A binder that settles on a mixed protein surface has to satisfy several kinds of chemistry at once. Greasy side chains favor burial, while charged groups and exposed backbone need new partners for any water they give up. The site here, a stretch of strands, loops and short helices on the electron transfer subunit of dihydroorotate dehydrogenase, presents all three. The structures and binding effects that follow, however plausible, are computed and have not been measured.

The target sequence: MNNNARHSIRDIISNNEIMPGVFLMWIKAPEIADAAKPGQFIMMHCGGKTLLRRPISIHRTDGSKLAVLYAESGAGTQWLSKQKEQASIDILGPLGNGYMIKKDAKNLLLIAGGMGIAPLAFLAQSAIAESKRITLLLGAQKADTLFPDSLLLSDIKCIVTTDDGSAGIKGRTTDLLPSYLGEADQVFACGPAPMYRTMYKNNLLNNKPCQVSLEVRMACGMGVCYGCTIKTQNGLKQVCHDGPVFEFDDVLWDELVDI

The starting binder, a nanobody of 113 residues: QVQLQESGGGLVQAGGSLRLSCAASGNIFGIYAIGWYRQAPGKEREFVAAIDTDSITFYADSVKGRFTISRDNAKNTVYLQMNSLKPEDTAVYYCASINKKYWGQGTQVTVSS

This is the structural model for those sequences.
Amino acid sequence: MNNNARHSIRDIISNNEIMPGVFLMWIKAPEIADAAKPGQFIMMHCGGKTLLRRPISIHRTDGSKLAVLYAESGAGTQWLSKQKEQASIDILGPLGNGYMIKKDAKNLLLIAGGMGIAPLAFLAQSAIAESKRITLLLGAQKADTLFPDSLLLSDIKCIVTTDDGSAGIKGRTTDLLPSYLGEADQVFACGPAPMYRTMYKNNLLNNKPCQVSLEVRMACGMGVCYGCTIKTQNGLKQVCHDGPVFEFDDVLWDELVDI
Amino acid sequence: QVQLQESGGGLVQAGGSLRLSCAASGNIFGIYAIGWYRQAPGKEREFVAAIDTDSITFYADSVKGRFTISRDNAKNTVYLQMNSLKPEDTAVYYCASINKKYWGQGTQVTVSS
């Protein structure tokens, strides 16, 4: 259970479509923004006909404000995408255990597949404030599903891939990983399950320490319902309580089916 | 103002070589990875090769072993050395920043059989 979680009704500052079907929402939530750490999430009550909250990664903070970056993928996020400025939103957070940068790590390699940029942008923001050197490998299927360059922090080295080659280097972030691994002190990844499976099957990390963010179906967000359970080297773990960030080597990748 | 300018295209026989140059403005050259793309008539533009600011290189499978990308930091210039050219390499070659919309105007490479 997170000690700093807050349940609150908060004002939406903005909610803008920044790519087809992907929205950036800013929320005034001083206590949550102050306590938030990279890799943590909030549970958002998404109105409509559902009783369940949706887990959404914290994308950035700015003073008393926090941002979320989310894809319109179901009834809950479709409701969320229609909420306007000054509307109220019910949120619970911050939740989960975020990324942990090793004290001696100076060169950080971030690997973002698709929407995986959402939590990794927050990590980059925090790490730059601590004078870390950031290399970001950012992947998408095609140019119009690529996170906009204008929204990226200016103090990071960013190498872009697209599956179809419409922007950046044709390929996947995993194709670039071996070329950037040698100088990295620590690796951080967030992306689709196939990205992680490729990293695992091809031993792409070569024993470099790596943390991954996992996204599984959650019901409570507080570790009481057991709807977010995964298998690890140390037994069953709950993503909402024990994660969402895990060490890459602790996860049993061969046994993950639906992330 | 010209931000990326290609040169070095031309007509060459199969098996021959050409070297393309891409002169870049300093605000592009020092910040962005720079790459080469090509577009044959009736086909979509495709990735050829790229080099980042630390000289890490990437190649499309169709050109590996035949093409070499390099950079000269003193001249703000990226080069594409194209060896063992084939008729299927015939295309307009474009220099571009990898993750931005900056594009050169293109240079024609024609490989005769």
């Amino acid at each position: 259970m997170n000690n700093n979680a807050r349940h609150s009704i908060r004002d939406i500052i903005s909610n803008n479509e920044i790519m087809p079907g992907v929205f950036l929402m800013w929320i005034k939530a001083p206590e949550i923004a102050d306590a938030a750490k990279p890799g943590q999430f909030i549970m958002m009550h998404c109105g409509g006909k559902t009783l369940l909250r949706r887990p959404i990664s914290i994308h950035r903070t700015d003073g008393s404000k926090l941002a979320v970056l989310y894809a319109e993928s179901g009834a809950g996020t479709q409701w969320l995408s229609k909420q306007k400025e000054q509307a109220s939103i019910d949120i619970l957070g911050p939740l989960g255990n975020g990324y942990m940068i090793k004290k001696d790590a100076k060169n950080l390699l971030l690997i973002a597949g698709g929407m995986g940029i959402a939590p990794l942008a927050f990590l980059a923001q925090s790490a730059i404030a601590e004078s870390k050197r950031i290399t970001l490998l950012l992947g998408a299927q095609k140019a119009d599903t690529l996170f906009p360059d204008s929204l990226l922090l200016s103090d990071i080295k960013c190498i872009v891939t697209t599956d179809d080659g419409s922007a950046g280097i044709k390929g996947r972030t995993t194709d670039l990983l071996p070329s950037y691994l040698g100088e990295a002190d620590q690796v951080f990844a967030c992306g689709p399950a196939p990205m992680y499976r490729t990293m695992y099957k091809n031993n792409l990390l070569n024993n470099k320490p790596c943390q991954v963010s996992l996204e599984v179906r959650m019901a409570c967000g507080m570790g009481v319902c057991y709807g977010c359970t995964i298998k690890t080297q140390n037994g069953l773990k709950q993503v909402c309580h024990d994660g969402p960030v895990f060490e890459f080597d602790d996860v049993l990748w061969d046994e993950l089916v639906d992330i | 103002q010209v931000q990326l300018q290609e040169s070095g295209g031309g007509l060459v026989q199969a098996g021959g070589s050409l070297r393309l140059s891409c002169a870049a403005s300093g605000n592009i050259f020092g910040i962005y990875a720079i790459g080469w793309y090509r577009q044959a008539p009736g086909k979509e533009r495709e990735f050829v090769a790229a080099i980042d600011t630390d000289s890490i290189t990437f190649y499309a499978d169709s050109v590996k072993g035949r093409f070499t990308i390099s950079r000269d930091n003193a001249k703000n210039t990226v080069y594409l050395q194209m060896n063992s050219l084939k008729p299927e390499d015939t295309a307009v070659y474009y220099c571009a920043s990898i993750n931005k919309k900056y594009w050169g105007q293109g240079t024609q490479v024609t490989v005769s059989s």

Residues are numbered sequentially along each chain, without an antibody numbering scheme. Each variant is built on the best design so far, the current lead. At first this is the starting nanobody, which has no reliably modelled position on the target, so its residues have no known contacts.

We begin with A33R, which swaps a small alanine in the binder's CDR1 loop for a long, positively charged arginine. Against the current lead, the prediction is worse. No dependable binding arrangement emerges, leaving no contacts to explain the result.

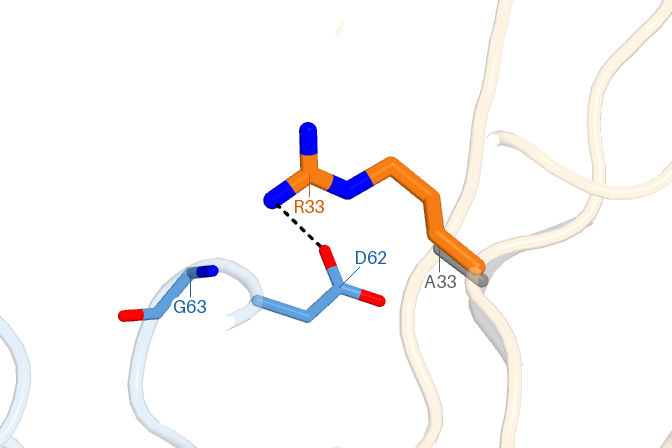
A33R near target Asp62 and Gly63, with the old binder laid onto the new pose; the old side chain is gray, the new one orange and target residues blue. Here and below, any dashes link polar atoms that lie close in one sampled model; some don't hold up in repeat predictions, and the text doesn't count them.

Next door, Y32F removes the hydroxyl from a CDR1 tyrosine and keeps the ring. This variant is a weaker predicted binder. Its placement is also uncertain, so a role for the hydroxyl is only a guess.

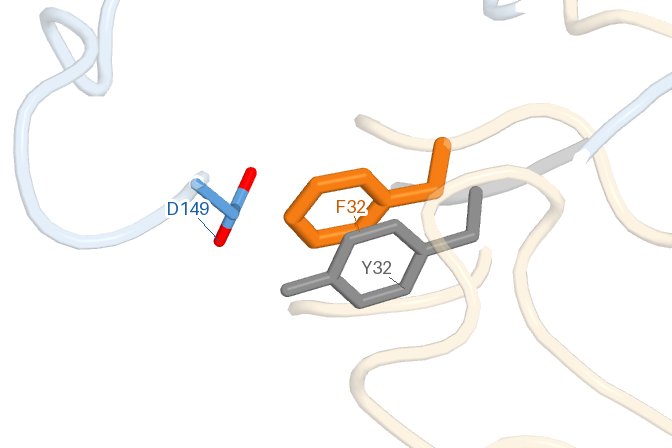
Y32F, shown with target Asp149.

F58N in CDR2 and K100N in CDR3 replace an aromatic ring and a positive charge with small amides. Together they leave the modelled binder about as sticky as before. A defined pose does appear: Asn58 rests against target Ile169, while Asn100 touches target Ala167 and hydrogen-bonds to the backbone of Gly168. Describable contacts need not mean an improvement, and the starting design remains the lead.

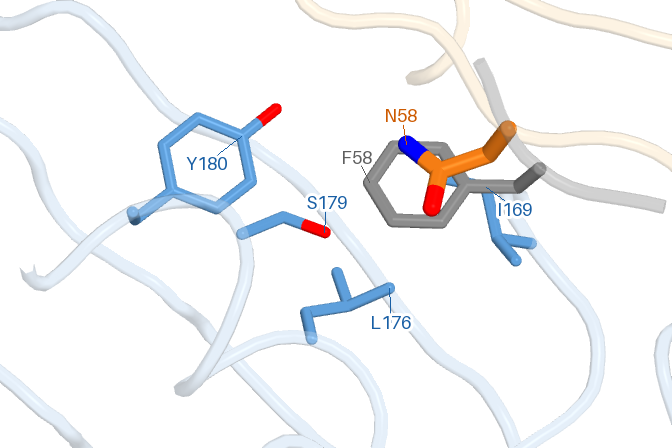
F58N, shown with target Ile169, Leu176, Ser179 and Tyr180.

D54G takes an acid out of CDR2, while I98E puts one in place of a hydrophobic CDR3 residue. The pair weakens predicted binding. The model cannot place this variant with confidence, and either substitution could be responsible.

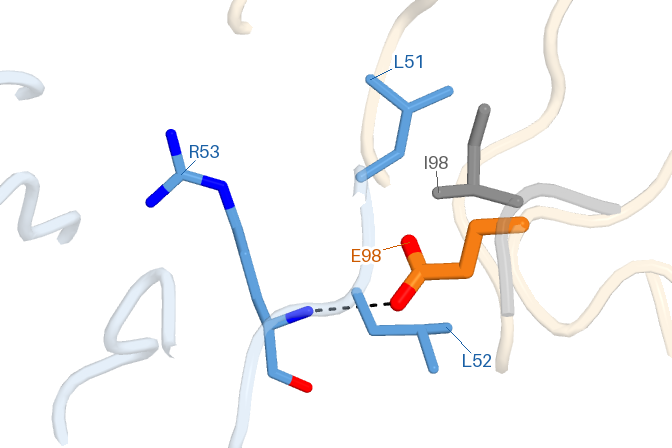
I98E near target Leu51, Leu52 and Arg53, with the old binder laid onto the new pose.

A50F grows a methyl group in CDR2 into a full aromatic side chain. The computed result is worse than the current lead. The ring may be too bulky here, though there is no trustworthy pose to check that against.

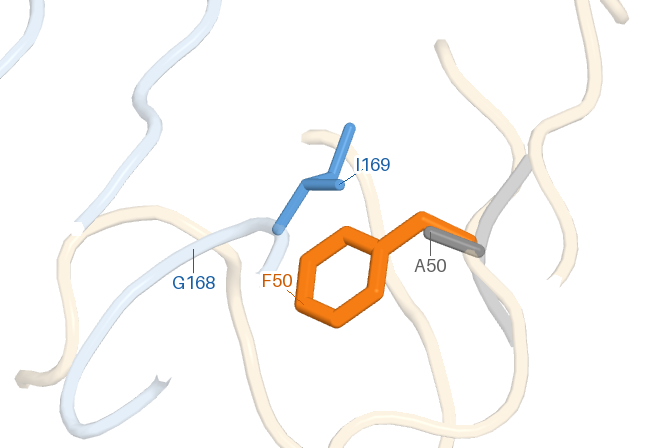
A50F, shown with target Gly168 and Ile169.

I56V trims a single carbon from another CDR2 residue. Set against the lead, this variant is expected to bind more weakly. Its position is unresolved, so contacts offer no explanation.

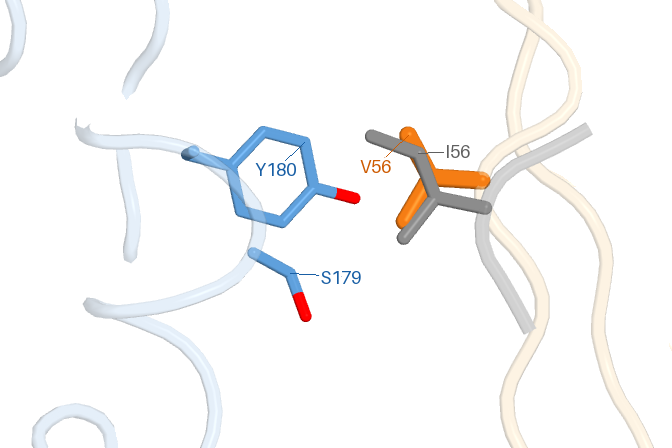
I56V, shown with target Ser179 and Tyr180.

D52S and I98D remove a negative charge from CDR2 and add one to CDR3. They make the binder less sticky in the model, again without a settled pose. Both acids tried at position 98 have now fared poorly, but each came with a second substitution.

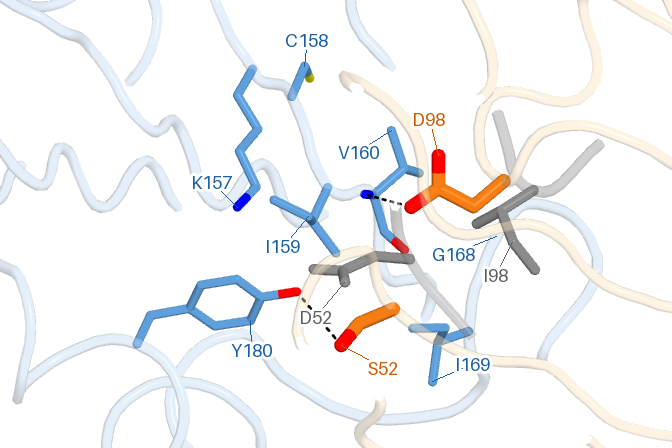
I98D and D52S, shown with target residues including Lys157, Gly168, Ile169 and Tyr180.

A50P and F58I put a rigid proline and a branched aliphatic side chain into CDR2. Predicted binding weakens, and the placement stays uncertain. Proline might disturb the backbone, but its effect cannot be separated from the loss of the ring.

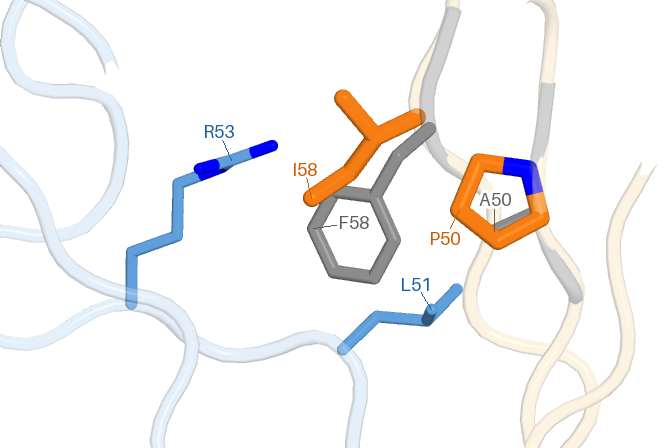
F58I and A50P near target Leu51 and Arg53, with the old binder laid onto the new pose.

D52E lengthens the CDR2 acid by one carbon, and K100F exchanges the CDR3 lysine for a ring. The prediction comes out worse than the lead. With no reliable arrangement to inspect, the cause remains open.

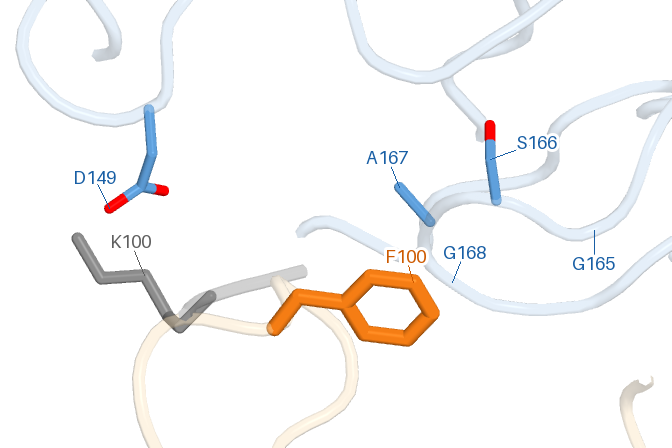
K100F, shown with target Asp149 and the loop from Gly165 to Gly168.

I34M replaces a branched CDR1 side chain with flexible methionine. This variant is a stronger predicted binder and becomes the current lead. Met34 makes no consistent contact with the target, yet the nanobody now has a defined pose. This position usually points into a nanobody's core, so the methionine may help indirectly, by adjusting how the binding loops sit.

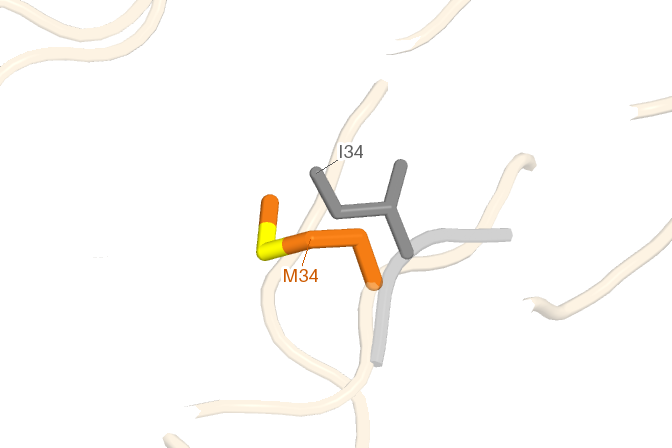
I34M, with no target residue close enough to be drawn.

On this new lead come F58M and I98V. The binder's Phe58 lies against target Ile169, Leu176, Ser179 and Tyr180, and its Ile98 lies against target Gly168. The substitutions render the modelled binder far less sticky, and the defined pose is lost. Methionine may cover that largely hydrophobic patch less well than a flat ring, and valine may fall short of the glycine. Their shares of the loss are unknown.

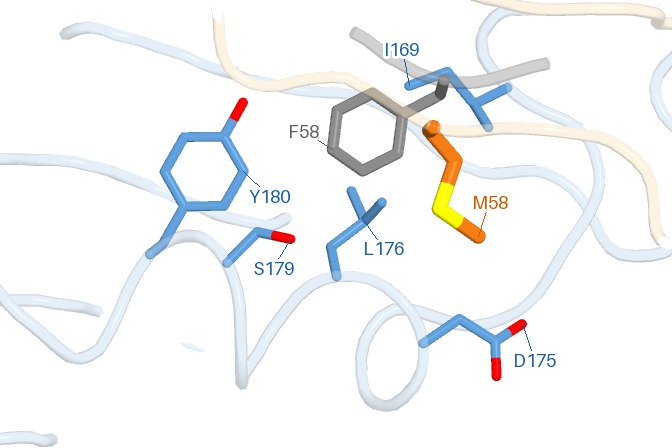
F58M, shown with target Ile169, Asp175, Leu176, Ser179 and Tyr180.

D52P changes a binder aspartate that sits against target Lys157 and Tyr180, forming a salt bridge with the first and a hydrogen bond with the second. It sharply weakens predicted binding, and the model no longer finds a dependable placement. Proline can make neither polar interaction and may also strain the loop. The earlier serine and glutamate variants are consistent with a need for aspartate's charge and reach, though neither was tested alone.

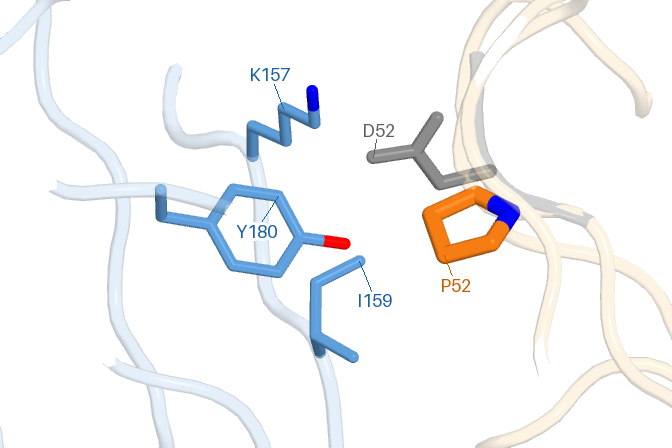
D52P near target Lys157, Ile159 and Tyr180, with the variant laid onto the earlier design's pose.

N99F and K100Y bring two rings into CDR3. In the current lead, Asn99 touches target Cys158 and hydrogen-bonds to its backbone, while Lys100 forms a salt bridge with target Asp149. The computed result is better, and both substitutions carry forward. Phe99 now nestles among target Leu138, Leu146, Asp149, Leu152, Cys158 and Val160, and Tyr100 leans on target Ala167. Filling that mostly hydrophobic pocket plausibly outweighs the two lost polar interactions, although the gain belongs to the pair.

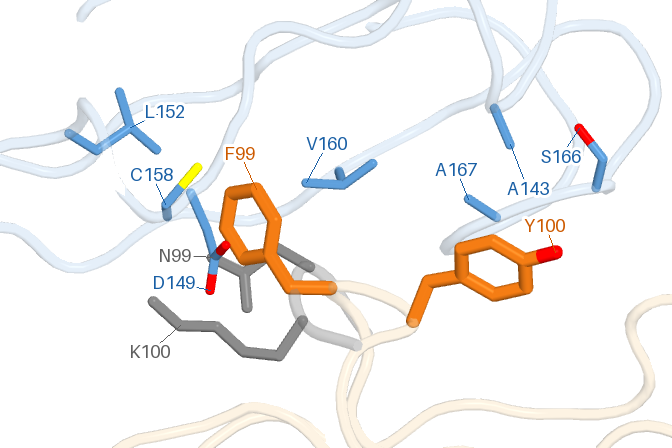
N99F and K100Y, shown with target residues including Asp149, Leu152, Cys158, Val160 and Ala167.

F99Y and Y100G revisit the same positions, adding a hydroxyl to the ring in the pocket and removing the one beside target Ala167. This variant is expected to bind more strongly and takes over as the lead. Tyr99 contacts target Leu146, Pro148, Asp149, Leu152 and Val160, and hydrogen-bonds to the backbone of Phe147. Gly100 has no lasting contact. Tyrosine probably suits a greasy pocket edged with polar backbone, but glycine's flexibility could also help the loop settle.

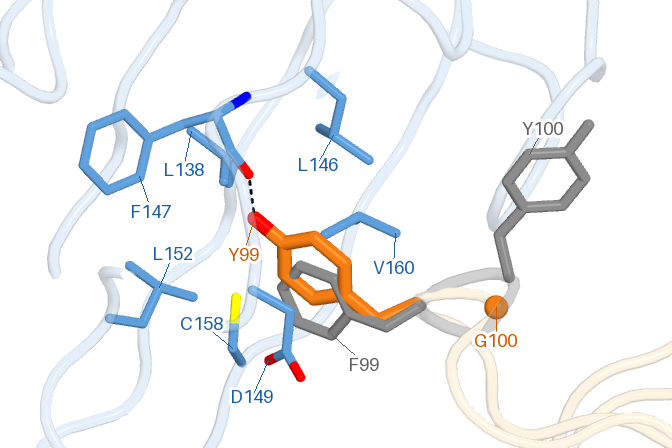
F99Y and Y100G, shown with target residues including Leu146, Phe147, Asp149, Leu152 and Val160.

Y99N restores the original asparagine, replacing the tyrosine that occupies the pocket and bonds to target Phe147. The modelled binder becomes less sticky, so the tyrosine stays. Asn99 only grazes target Asp149. Because this substitution comes alone, it shows that position 99 matters in its own right, probably because a small amide leaves the pocket unfilled.

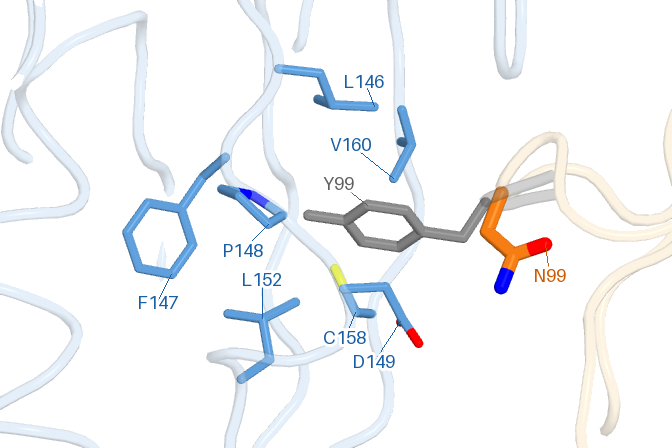
Y99N, shown with target residues including Leu146, Phe147, Pro148, Asp149 and Val160.

F29R puts a charged side chain in place of a CDR1 phenylalanine that has no regular contact with the target. It improves predicted binding and is kept. Arg29 makes no stable contact either, but the binder's Tyr32 gains packing against target Ile156 and Lys157. The substitution may shift CDR1 enough to bring that neighbor into play.

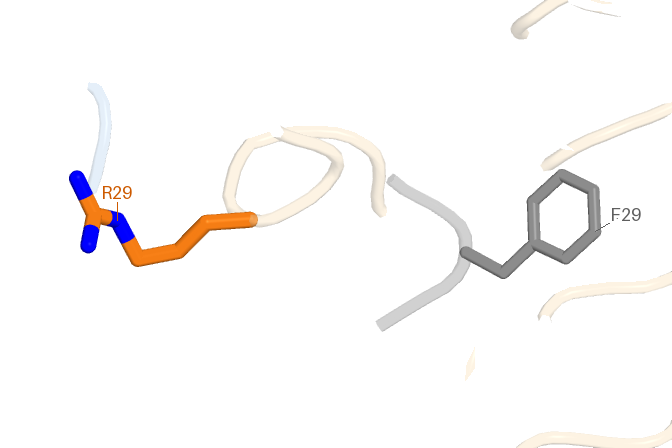
F29R, with the old binder laid onto the new pose and no target residue close enough to be drawn.

That variant is the best design overall. It carries F29R, I34M, N99Y and K100G, has a confidently modelled interface, and is predicted to bind far better than the start.

The final sequence: QVQLQESGGGLVQAGGSLRLSCAASGNIRGIYAMGWYRQAPGKEREFVAAIDTDSITFYADSVKGRFTISRDNAKNTVYLQMNSLKPEDTAVYYCASIYGKYWGQGTQVTVSS

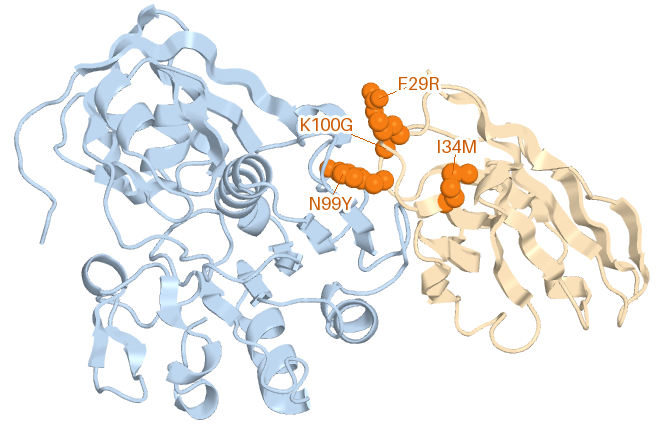
The final complex, with the target pale blue, the binder pale orange and the side chains that differ from the start as orange spheres.

For this target, the predictions favor an aromatic residue at binder position 99, with tyrosine in the best design. There it packs against target Leu138, Leu146, Pro148, Asp149, Cys158 and Val160, and hydrogen-bonds to the backbone of Phe147, Pro148 and Asp149. Its neighbor at 100 can be glycine, so the salt bridge from the original lysine appears dispensable.

They also favor a second hydrophobic contact area, where the binder's Phe58 covers target Ile169, Leu176, Ser179 and Tyr180. Around it, the binder's Ala50 meets target Ile169, Ile56 meets Tyr180, Ile98 meets Gly168, and framework Phe47 meets Ile169 and Lys170. Polar partners complete the modelled interface. The binder's Asp52 and Asp54 both pair with target Lys157, and Asp52 also bonds to Tyr180, while the binder's Tyr32 and Tyr37 bond to the backbone of target Ser154 and Gly168, respectively. Met34 and Arg29 are favored too, apparently for indirect reasons.

The predictions argue against proline at 52 and a small amide at 99. With less structural support, they also discourage arginine at 33, phenylalanine at 32 or 50, and valine at 56. Replacing Phe58 or Ile98 looks risky as well, though those positions were only ever changed in pairs of substitutions.